A tryptophan, set in a loop just ahead of a β-strand and with tyrosines close by on either side, marked this site on the D-alanyl-D-alanine carboxypeptidase of Levilactobacillus brevis. All structures and binding effects described here were predicted by computation, and none was measured.

Target sequence: MAHFKKIVIGCLLGMALLGWGVSSQASDAKDHVVYNRSYHQTRTLYHTKYNFYHRLYRTGMKRSSSAQGTYEQKFTVTRIAKNGHGTFFKTPRGWINRDAFYHWTRYQGGLTTR

Starting minibinder, 84 residues: MIIKMKVKRRKGNMIITFSLESDADAFIELIKKNFPGADFMASPPEDEPPVIKVTVSLFREIMKKFGGKNVVVLEYEEDDEEDQ

Predicted starting complex, target first:
């Protein structure tokens, strides 16, 4: 299990699979899907710098649309998936990084924890 | 007591997620008790345990004192947000 580094090894594997004259697609090791499963939540979007994709994100994928204009909109999430690029939610508008839904609140030590 | 967590390093911060709300609460209390005045971020839950963001340096101090015994990291990854 890789814990600290995202290293591309796919080129060597692709070259070994079918022998001569057949080009296997090398893939970025970050594209490897760790899991992709059903997940059922309604989440509020807070970070509009992220993008929606028509499929789970992989290296080089073009966005379907931007999350601009969706601040504080609620999205039904139906799947959660993880690869080397991050953890992603599937919404009706496509796949987007789960980080878009974090609502960071400053937690100052002694002042906010009475 | 054992706090179990998943950790993602993102630049100078660690983003920490939990499967159990009791583990998230215990981690917050551990910081409050052992590192008073430490500044960190939490994302309040919408039907999930809170997500915690701490600096890499605070996380290192936590793991130095409690890692491997009171705090166990189940998954660790490094993330580069430039691709999103």
């Amino acid at each position: 299990m890789a814990h600290f580094k995202k290293i591309v090894i796919g080129c060597l594997l692709g070259m070994a699979l079918l022998g001569w004259g057949v080009s296997s697609q090398a893939s970025d090791a970050k594209d490897h899907v760790v899991y992709n499963r059903s997940y059922h939540q309604t989440r509020t979007l807070y970070h509009t710098k992220y993008n929606f994709y028509h499929r789970l994100y992989r290296t080089g994928m073009k966005r379907s649309s931007s999350a601009q204009g969706t601040y504080e909109q609620k999205f039904t999430v139906t799947r959660i998936a993880k690869n080397g690029h991050g953890t992603f939610f599937k919404t009706p508008r496509g796949w987007i990084n789960r980080d878009a839904f974090y609502h960071w609140t400053r937690y100052q030590g002694g002042l906010t924890t009475r | 007591m054992i706090i179990k967590m998943k950790v993602k390093r993102r630049k100078g911060n660690m983003i920490i997620t939990f499967s159990l709300e009791s583990d998230a609460d215990a981690f917050i209390e551990l910081i409050k008790k052992n590192f008073p005045g430490a500044d960190f971020m939490a994302s309040p839950p919408e039907d999930e345990p809170p997500v915690i963001k701490v600096t890499v340096s605070l996380f290192r101090e936590i793991m130095k004192k409690f890692g491997g015994k009171n705090v166990v990291v189940l998954e660790y990854e490094e993330d580069d947000e430039e691709d999103q």

At the start, that tryptophan, target Trp104, lay against binder Met41, Ser43, Val51 and Lys53. The binder's third strand paired with the backbone of target Thr105 and Tyr107, while salt bridges and the binder's tail extended the interface. A script chose the changes, and each variant was compared with the parent sequence, meaning the best design up to that point.

## Variant 1: positions 46, 76 and 84

Together, p.Glu46Arg, p.Tyr76Ser and p.Gln84Asp were predicted to be damaging. Binder Glu46 had hydrogen-bonded to target Thr44, and binder Gln84 had rested against target Tyr57 and Phe88; binder Tyr76 had no lasting contact. The variant could not be placed reliably. A carboxylate may suit those aromatic rings poorly, but no single change could be blamed.

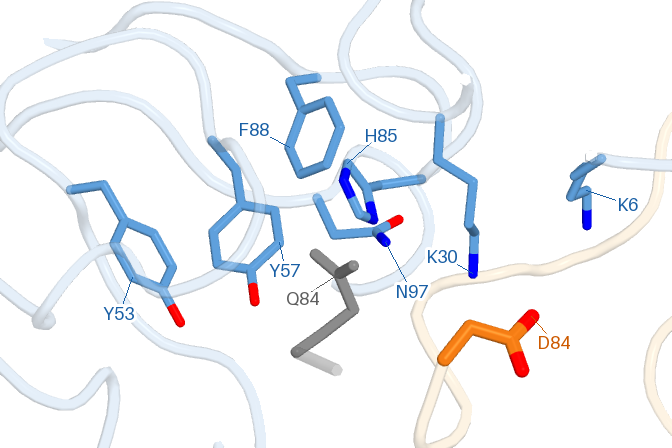
The p.Gln84Asp change overlaid on the parent pose, with the old side chain gray, the new one orange and target residues, including Tyr57 and Phe88, blue. Only one of the repeated predictions is pictured each time, with dashes for its possible hydrogen bonds; some don't hold up in repeat predictions, and the text doesn't count them.

## Variant 2: position 42

With p.Ala42Val, the modelled interface improved. This third-strand residue kept its backbone pairing with target Thr105 and now also packed against target Tyr107. Valine favors β-strands and offers more nonpolar surface, which probably outweighed the loss of packing between binder Glu48 and target Arg43. This variant became the parent sequence.

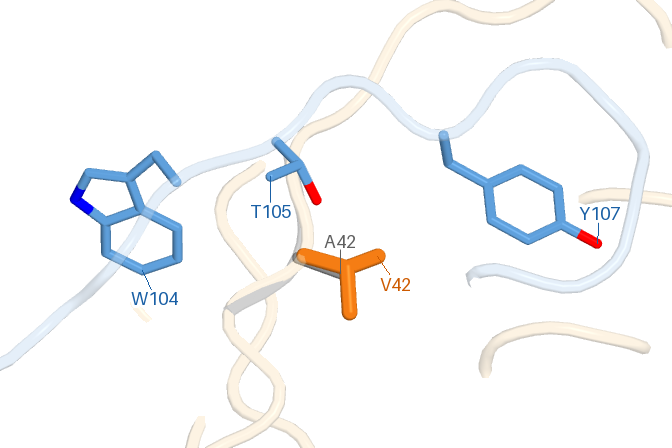
The p.Ala42Val change beside target Trp104, Thr105 and Tyr107.

## Variant 3: position 43

The change p.Ser43Tyr was computed to be strongly unfavorable. Serine had fitted against target Tyr102 and Trp104 while hydrogen-bonding to the backbone of target His103. No dependable pose emerged with tyrosine, suggesting that its ring was too large for the space.

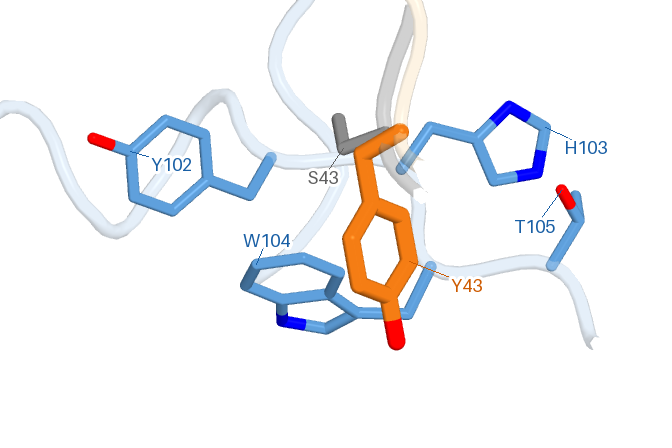
The p.Ser43Tyr change overlaid on the parent pose, near target Tyr102, His103 and Trp104.

## Variant 4: position 40

The change p.Phe40Met was predicted to be tolerated, with no clear gain, and was not kept. Methionine preserved both the backbone hydrogen bond and the packing with target Tyr107, so this contact apparently did not require an aromatic ring from the binder.

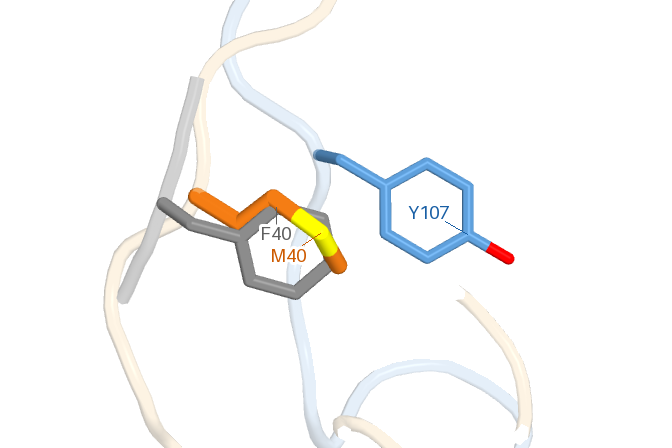
The p.Phe40Met change beside target Tyr107.

## Variant 5: position 48

The modelled interface deteriorated sharply with p.Glu48Leu. The loop glutamate had formed a hydrogen bond with target Tyr39 and a salt bridge with target Arg43. Leucine's side chain can make neither, which may explain why the binder's placement became uncertain.

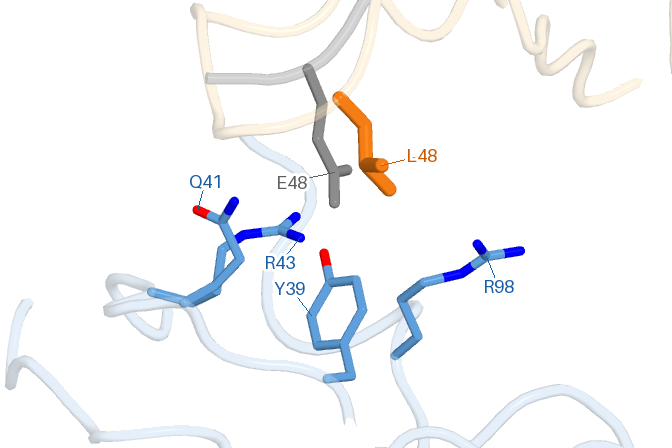
The p.Glu48Leu change overlaid on the parent pose, near target Tyr39 and Arg43.

## Variant 6: positions 8, 40 and 43

Combining p.Lys8His, p.Phe40Ile and p.Ser43Tyr gave a variant far inferior by the score. In the parent sequence, these positions had supplied a salt bridge to target Asp99 and packing on target Tyr107, Tyr102 and Trp104. No convincing complex was predicted. Binder Tyr43 had been enough to cause this alone, so the other changes could not be judged.

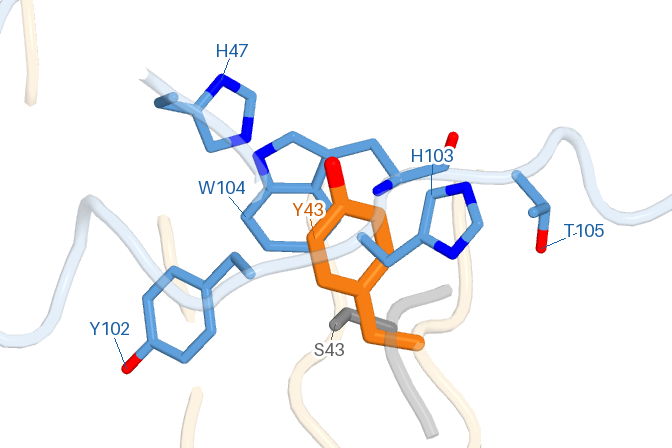
The p.Ser43Tyr change overlaid on the parent pose, with target His47, Tyr102 and Trp104.

## Variant 7: positions 43, 46 and 77

The set p.Ser43Asn, p.Glu46Arg and p.Glu77Asp was predicted to be severely damaging, and its pose was unresolved. Binder Glu46 had only grazed the target, whereas binder Glu77 had paired with target Lys82. Asparagine may have crowded the serine's niche, and the shorter aspartate may have reached the lysine less easily, but the effects were not separated.

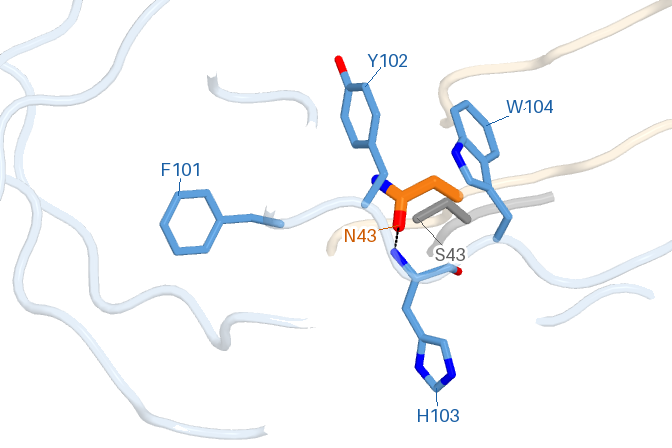
The p.Ser43Asn change near target Tyr102, His103 and Trp104.

## Variant 8: positions 48, 75 and 84

The changes p.Glu48Leu, p.Glu75Lys and p.Gln84Arg were computed to be highly unfavorable, leaving no trustworthy pose. Binder Glu75 had formed a salt bridge with target Lys82, and binder Gln84 had hydrogen-bonded to target Asn51, His85 and Asn97. Positive charges might have disturbed both places, although binder Leu48, already damaging alone, could account for the result.

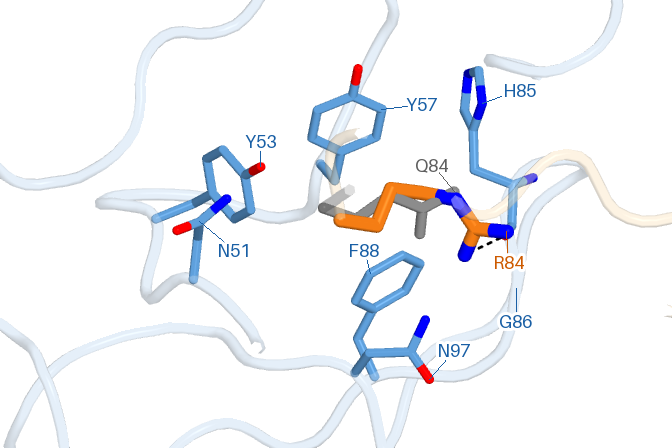
The p.Gln84Arg change among target Asn51, Tyr57, His85, Phe88 and Asn97.

## Variant 9: position 8

By the score, p.Lys8Tyr was inferior to the parent sequence. The salt bridge from the binder's first strand to target Asp99 gave way to a hydrogen bond. A neutral hydroxyl was presumably a poorer partner for that carboxylate than lysine's positive charge.

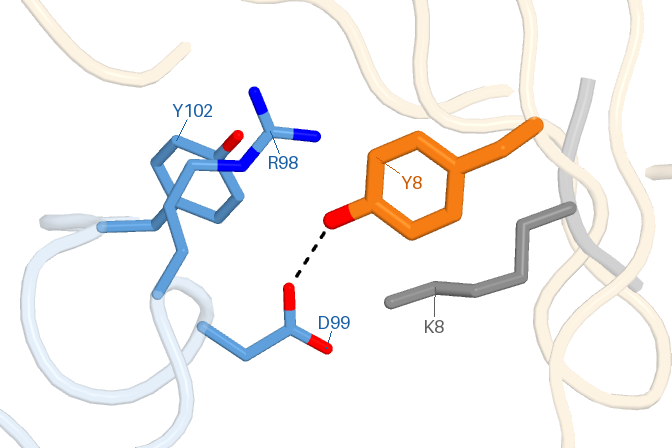
The p.Lys8Tyr change near target Arg98, Asp99 and Tyr102.

## Variant 10: positions 10, 40 and 75

With p.Arg10Leu, p.Phe40Lys and p.Glu75Lys, the modelled interface deteriorated greatly, and the binder had no well-defined position. The changes removed an arginine that had engaged target Tyr50 and Asp99, replaced a nonpolar neighbor of target Tyr107 with a charged one, and reversed the charge facing target Lys82. Any of these could have contributed.

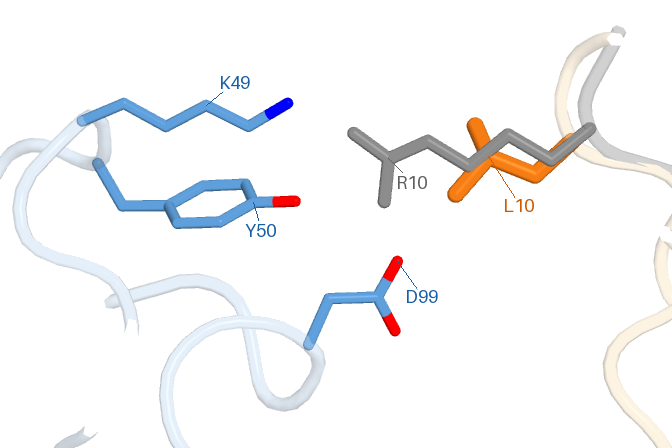
The p.Arg10Leu change overlaid on the parent pose, near target Lys49, Tyr50 and Asp99.

## Variant 11: position 84

The change p.Gln84Tyr was computed to be roughly neutral and was not carried forward. Tyrosine packed on target Tyr57 and His85 and hydrogen-bonded to the latter, giving up glutamine's contacts with target Asn51, Phe88 and Asn97. Binder Asp83 gained a salt bridge to target Lys49, while binder Arg10 lost its bridge to target Asp99. Gains and losses seemed to cancel.

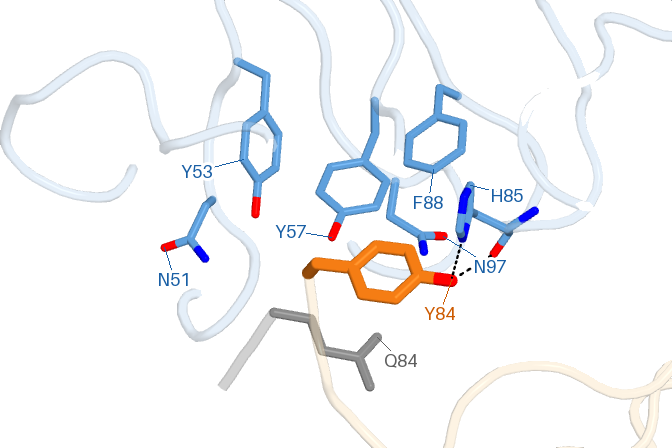
The p.Gln84Tyr change among target Asn51, Tyr57, His85 and Phe88.

## Variant 12: position 80

The change p.Asp80Asn was predicted to be highly advantageous. Aspartate had only brushed target Lys30, and asparagine made no persistent contact, so direct interactions did not explain the gain. Nearby, binder Glu81 gained packing and a hydrogen bond with target His85, and binder Asp83 settled against target Lys49, though binder Arg10 lost its bridge to target Asp99. Removing a charge may have let the acidic tail rearrange. This became the parent sequence.

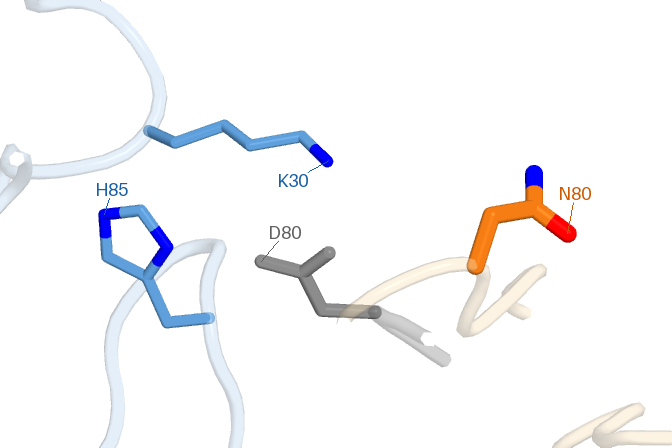
The p.Asp80Asn change with target Lys30 and His85.

## Variant 13: positions 38, 44 and 46

The variant carrying p.Ala38Lys, p.Pro44Lys and p.Glu46Lys was superior by the score. Binder Lys38 skimmed target Tyr107 and Gln108, binder Lys44 found no steady partner, and the backbone of binder Lys46 hydrogen-bonded to target Gln41. Binder Pro45 gained packing on target Arg43, while binder Ile15 and Ile28 lost theirs on target Trp104 and Tyr107. A loop adjustment may have helped, but no change was isolated. All three entered the parent sequence.

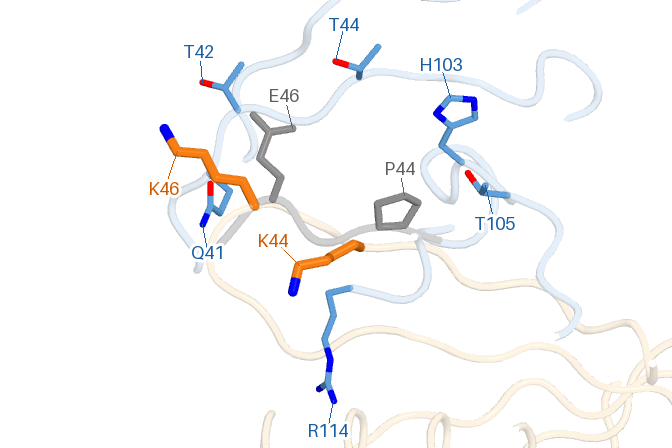
The p.Glu46Lys and p.Pro44Lys changes with target Gln41, Thr42, His103 and Thr105.

## Variant 14: positions 25, 32 and 81

The changes p.Asp25Asn, p.Lys32Glu and p.Glu81Asp were predicted to be tolerated, leaving the parent sequence in place. Binder Asn25 had no stable contact, and binder Glu32 made a backbone hydrogen bond with target Gly110. Binder Asp81 kept the polar links to target Lys30 and His85 but lost the packing on that histidine. New contacts with target Tyr107 and Gln108 brought no net benefit.

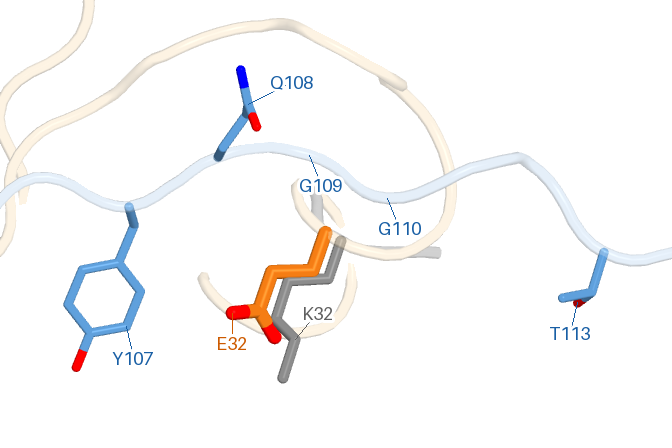
The p.Lys32Glu change near target Tyr107, Gly109 and Gly110.

## Variant 15: positions 17, 25 and 53

Together, p.Thr17Asn, p.Asp25Glu and p.Lys53Tyr were computed to be very unfavorable. Local contacts offered little explanation: binder Asn17 gained a hydrogen bond to target Tyr102, binder Glu25 had no regular partner, and binder Tyr53 still lay on target Trp104. Elsewhere, binder Pro45 and Glu48 lost packing on target Arg43 and Tyr39, and binder Glu81 lost its hydrogen bond to target His85, perhaps reflecting a shift in the overall fit.

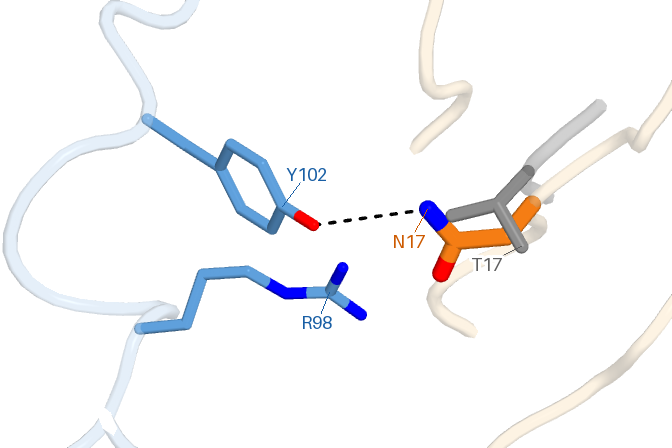
The p.Thr17Asn change near target Arg98 and Tyr102.

## Variant 16: position 39

By the score, p.Asp39Lys was about level with the parent sequence, and it was not adopted. A salt bridge with target Arg106 became a close approach of like charges. New packing may have compensated: binder Lys39 and Phe40 met target Gln108, and binder Ile15 and Ile28 returned to target Trp104 and Tyr107.

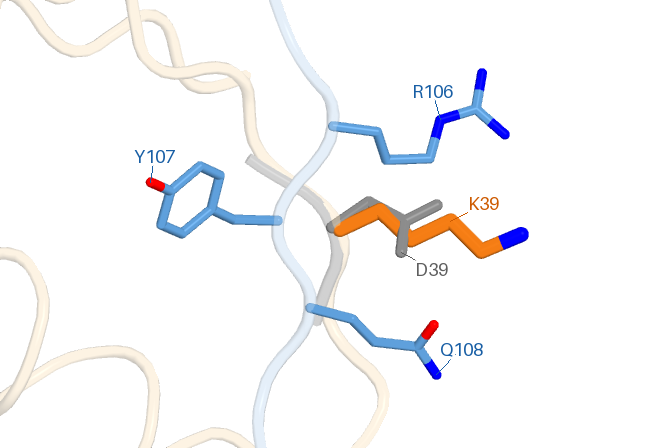
The p.Asp39Lys change beside target Arg106, Tyr107 and Gln108.

## The final design

Variant 13 was the best overall, carrying p.Ala38Lys, p.Ala42Val, p.Pro44Lys, p.Glu46Lys and p.Asp80Asn. It was far superior to the start by the score, and its interface was predicted with confidence.

Final sequence: MIIKMKVKRRKGNMIITFSLESDADAFIELIKKNFPGKDFMVSKPKDEPPVIKVTVSLFREIMKKFGGKNVVVLEYEEDNEEDQ

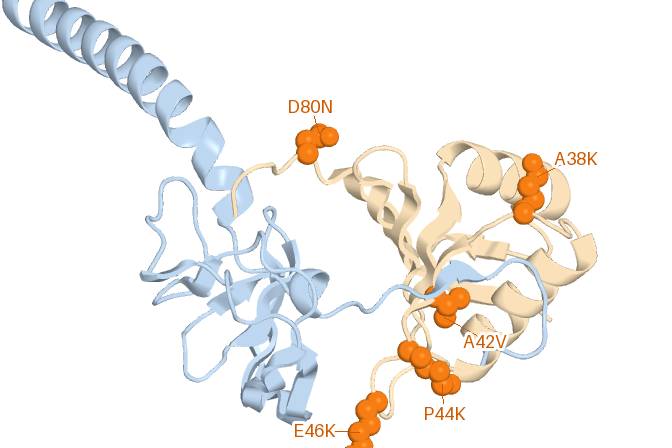
The final complex, with the target pale blue, the binder pale orange and side chains that differ from the start as orange spheres.

## What the predictions favored

The predictions favored a binder strand, spanning positions 40 to 43, paired with target Thr105 and Tyr107. Phenylalanine or methionine suited position 40, valine outperformed alanine at 42, and a small serine fitted best at 43. Binder Met41, Val51 and Lys53 completed the packing around target Trp104.

Around this core, the models favored complementary charges: binder Glu48 opposite target Arg43, and binder Lys8 opposite target Asp99. Binder Glu77 also paired with target Lys82, though it was never changed alone, whereas the salt bridge from binder Asp39 was dispensable. In the tail, neutral asparagine was preferred to aspartate at 80, an acid at 81 engaged target Lys30 and His85, and glutamine or tyrosine served at 84. Lysines at 38, 44 and 46 were supported only as a group.

The clearest things to avoid in the binder, by these predictions, were a bulky ring at 43, a nonpolar replacement for Glu48 and the exchange of Lys8 for uncharged tyrosine.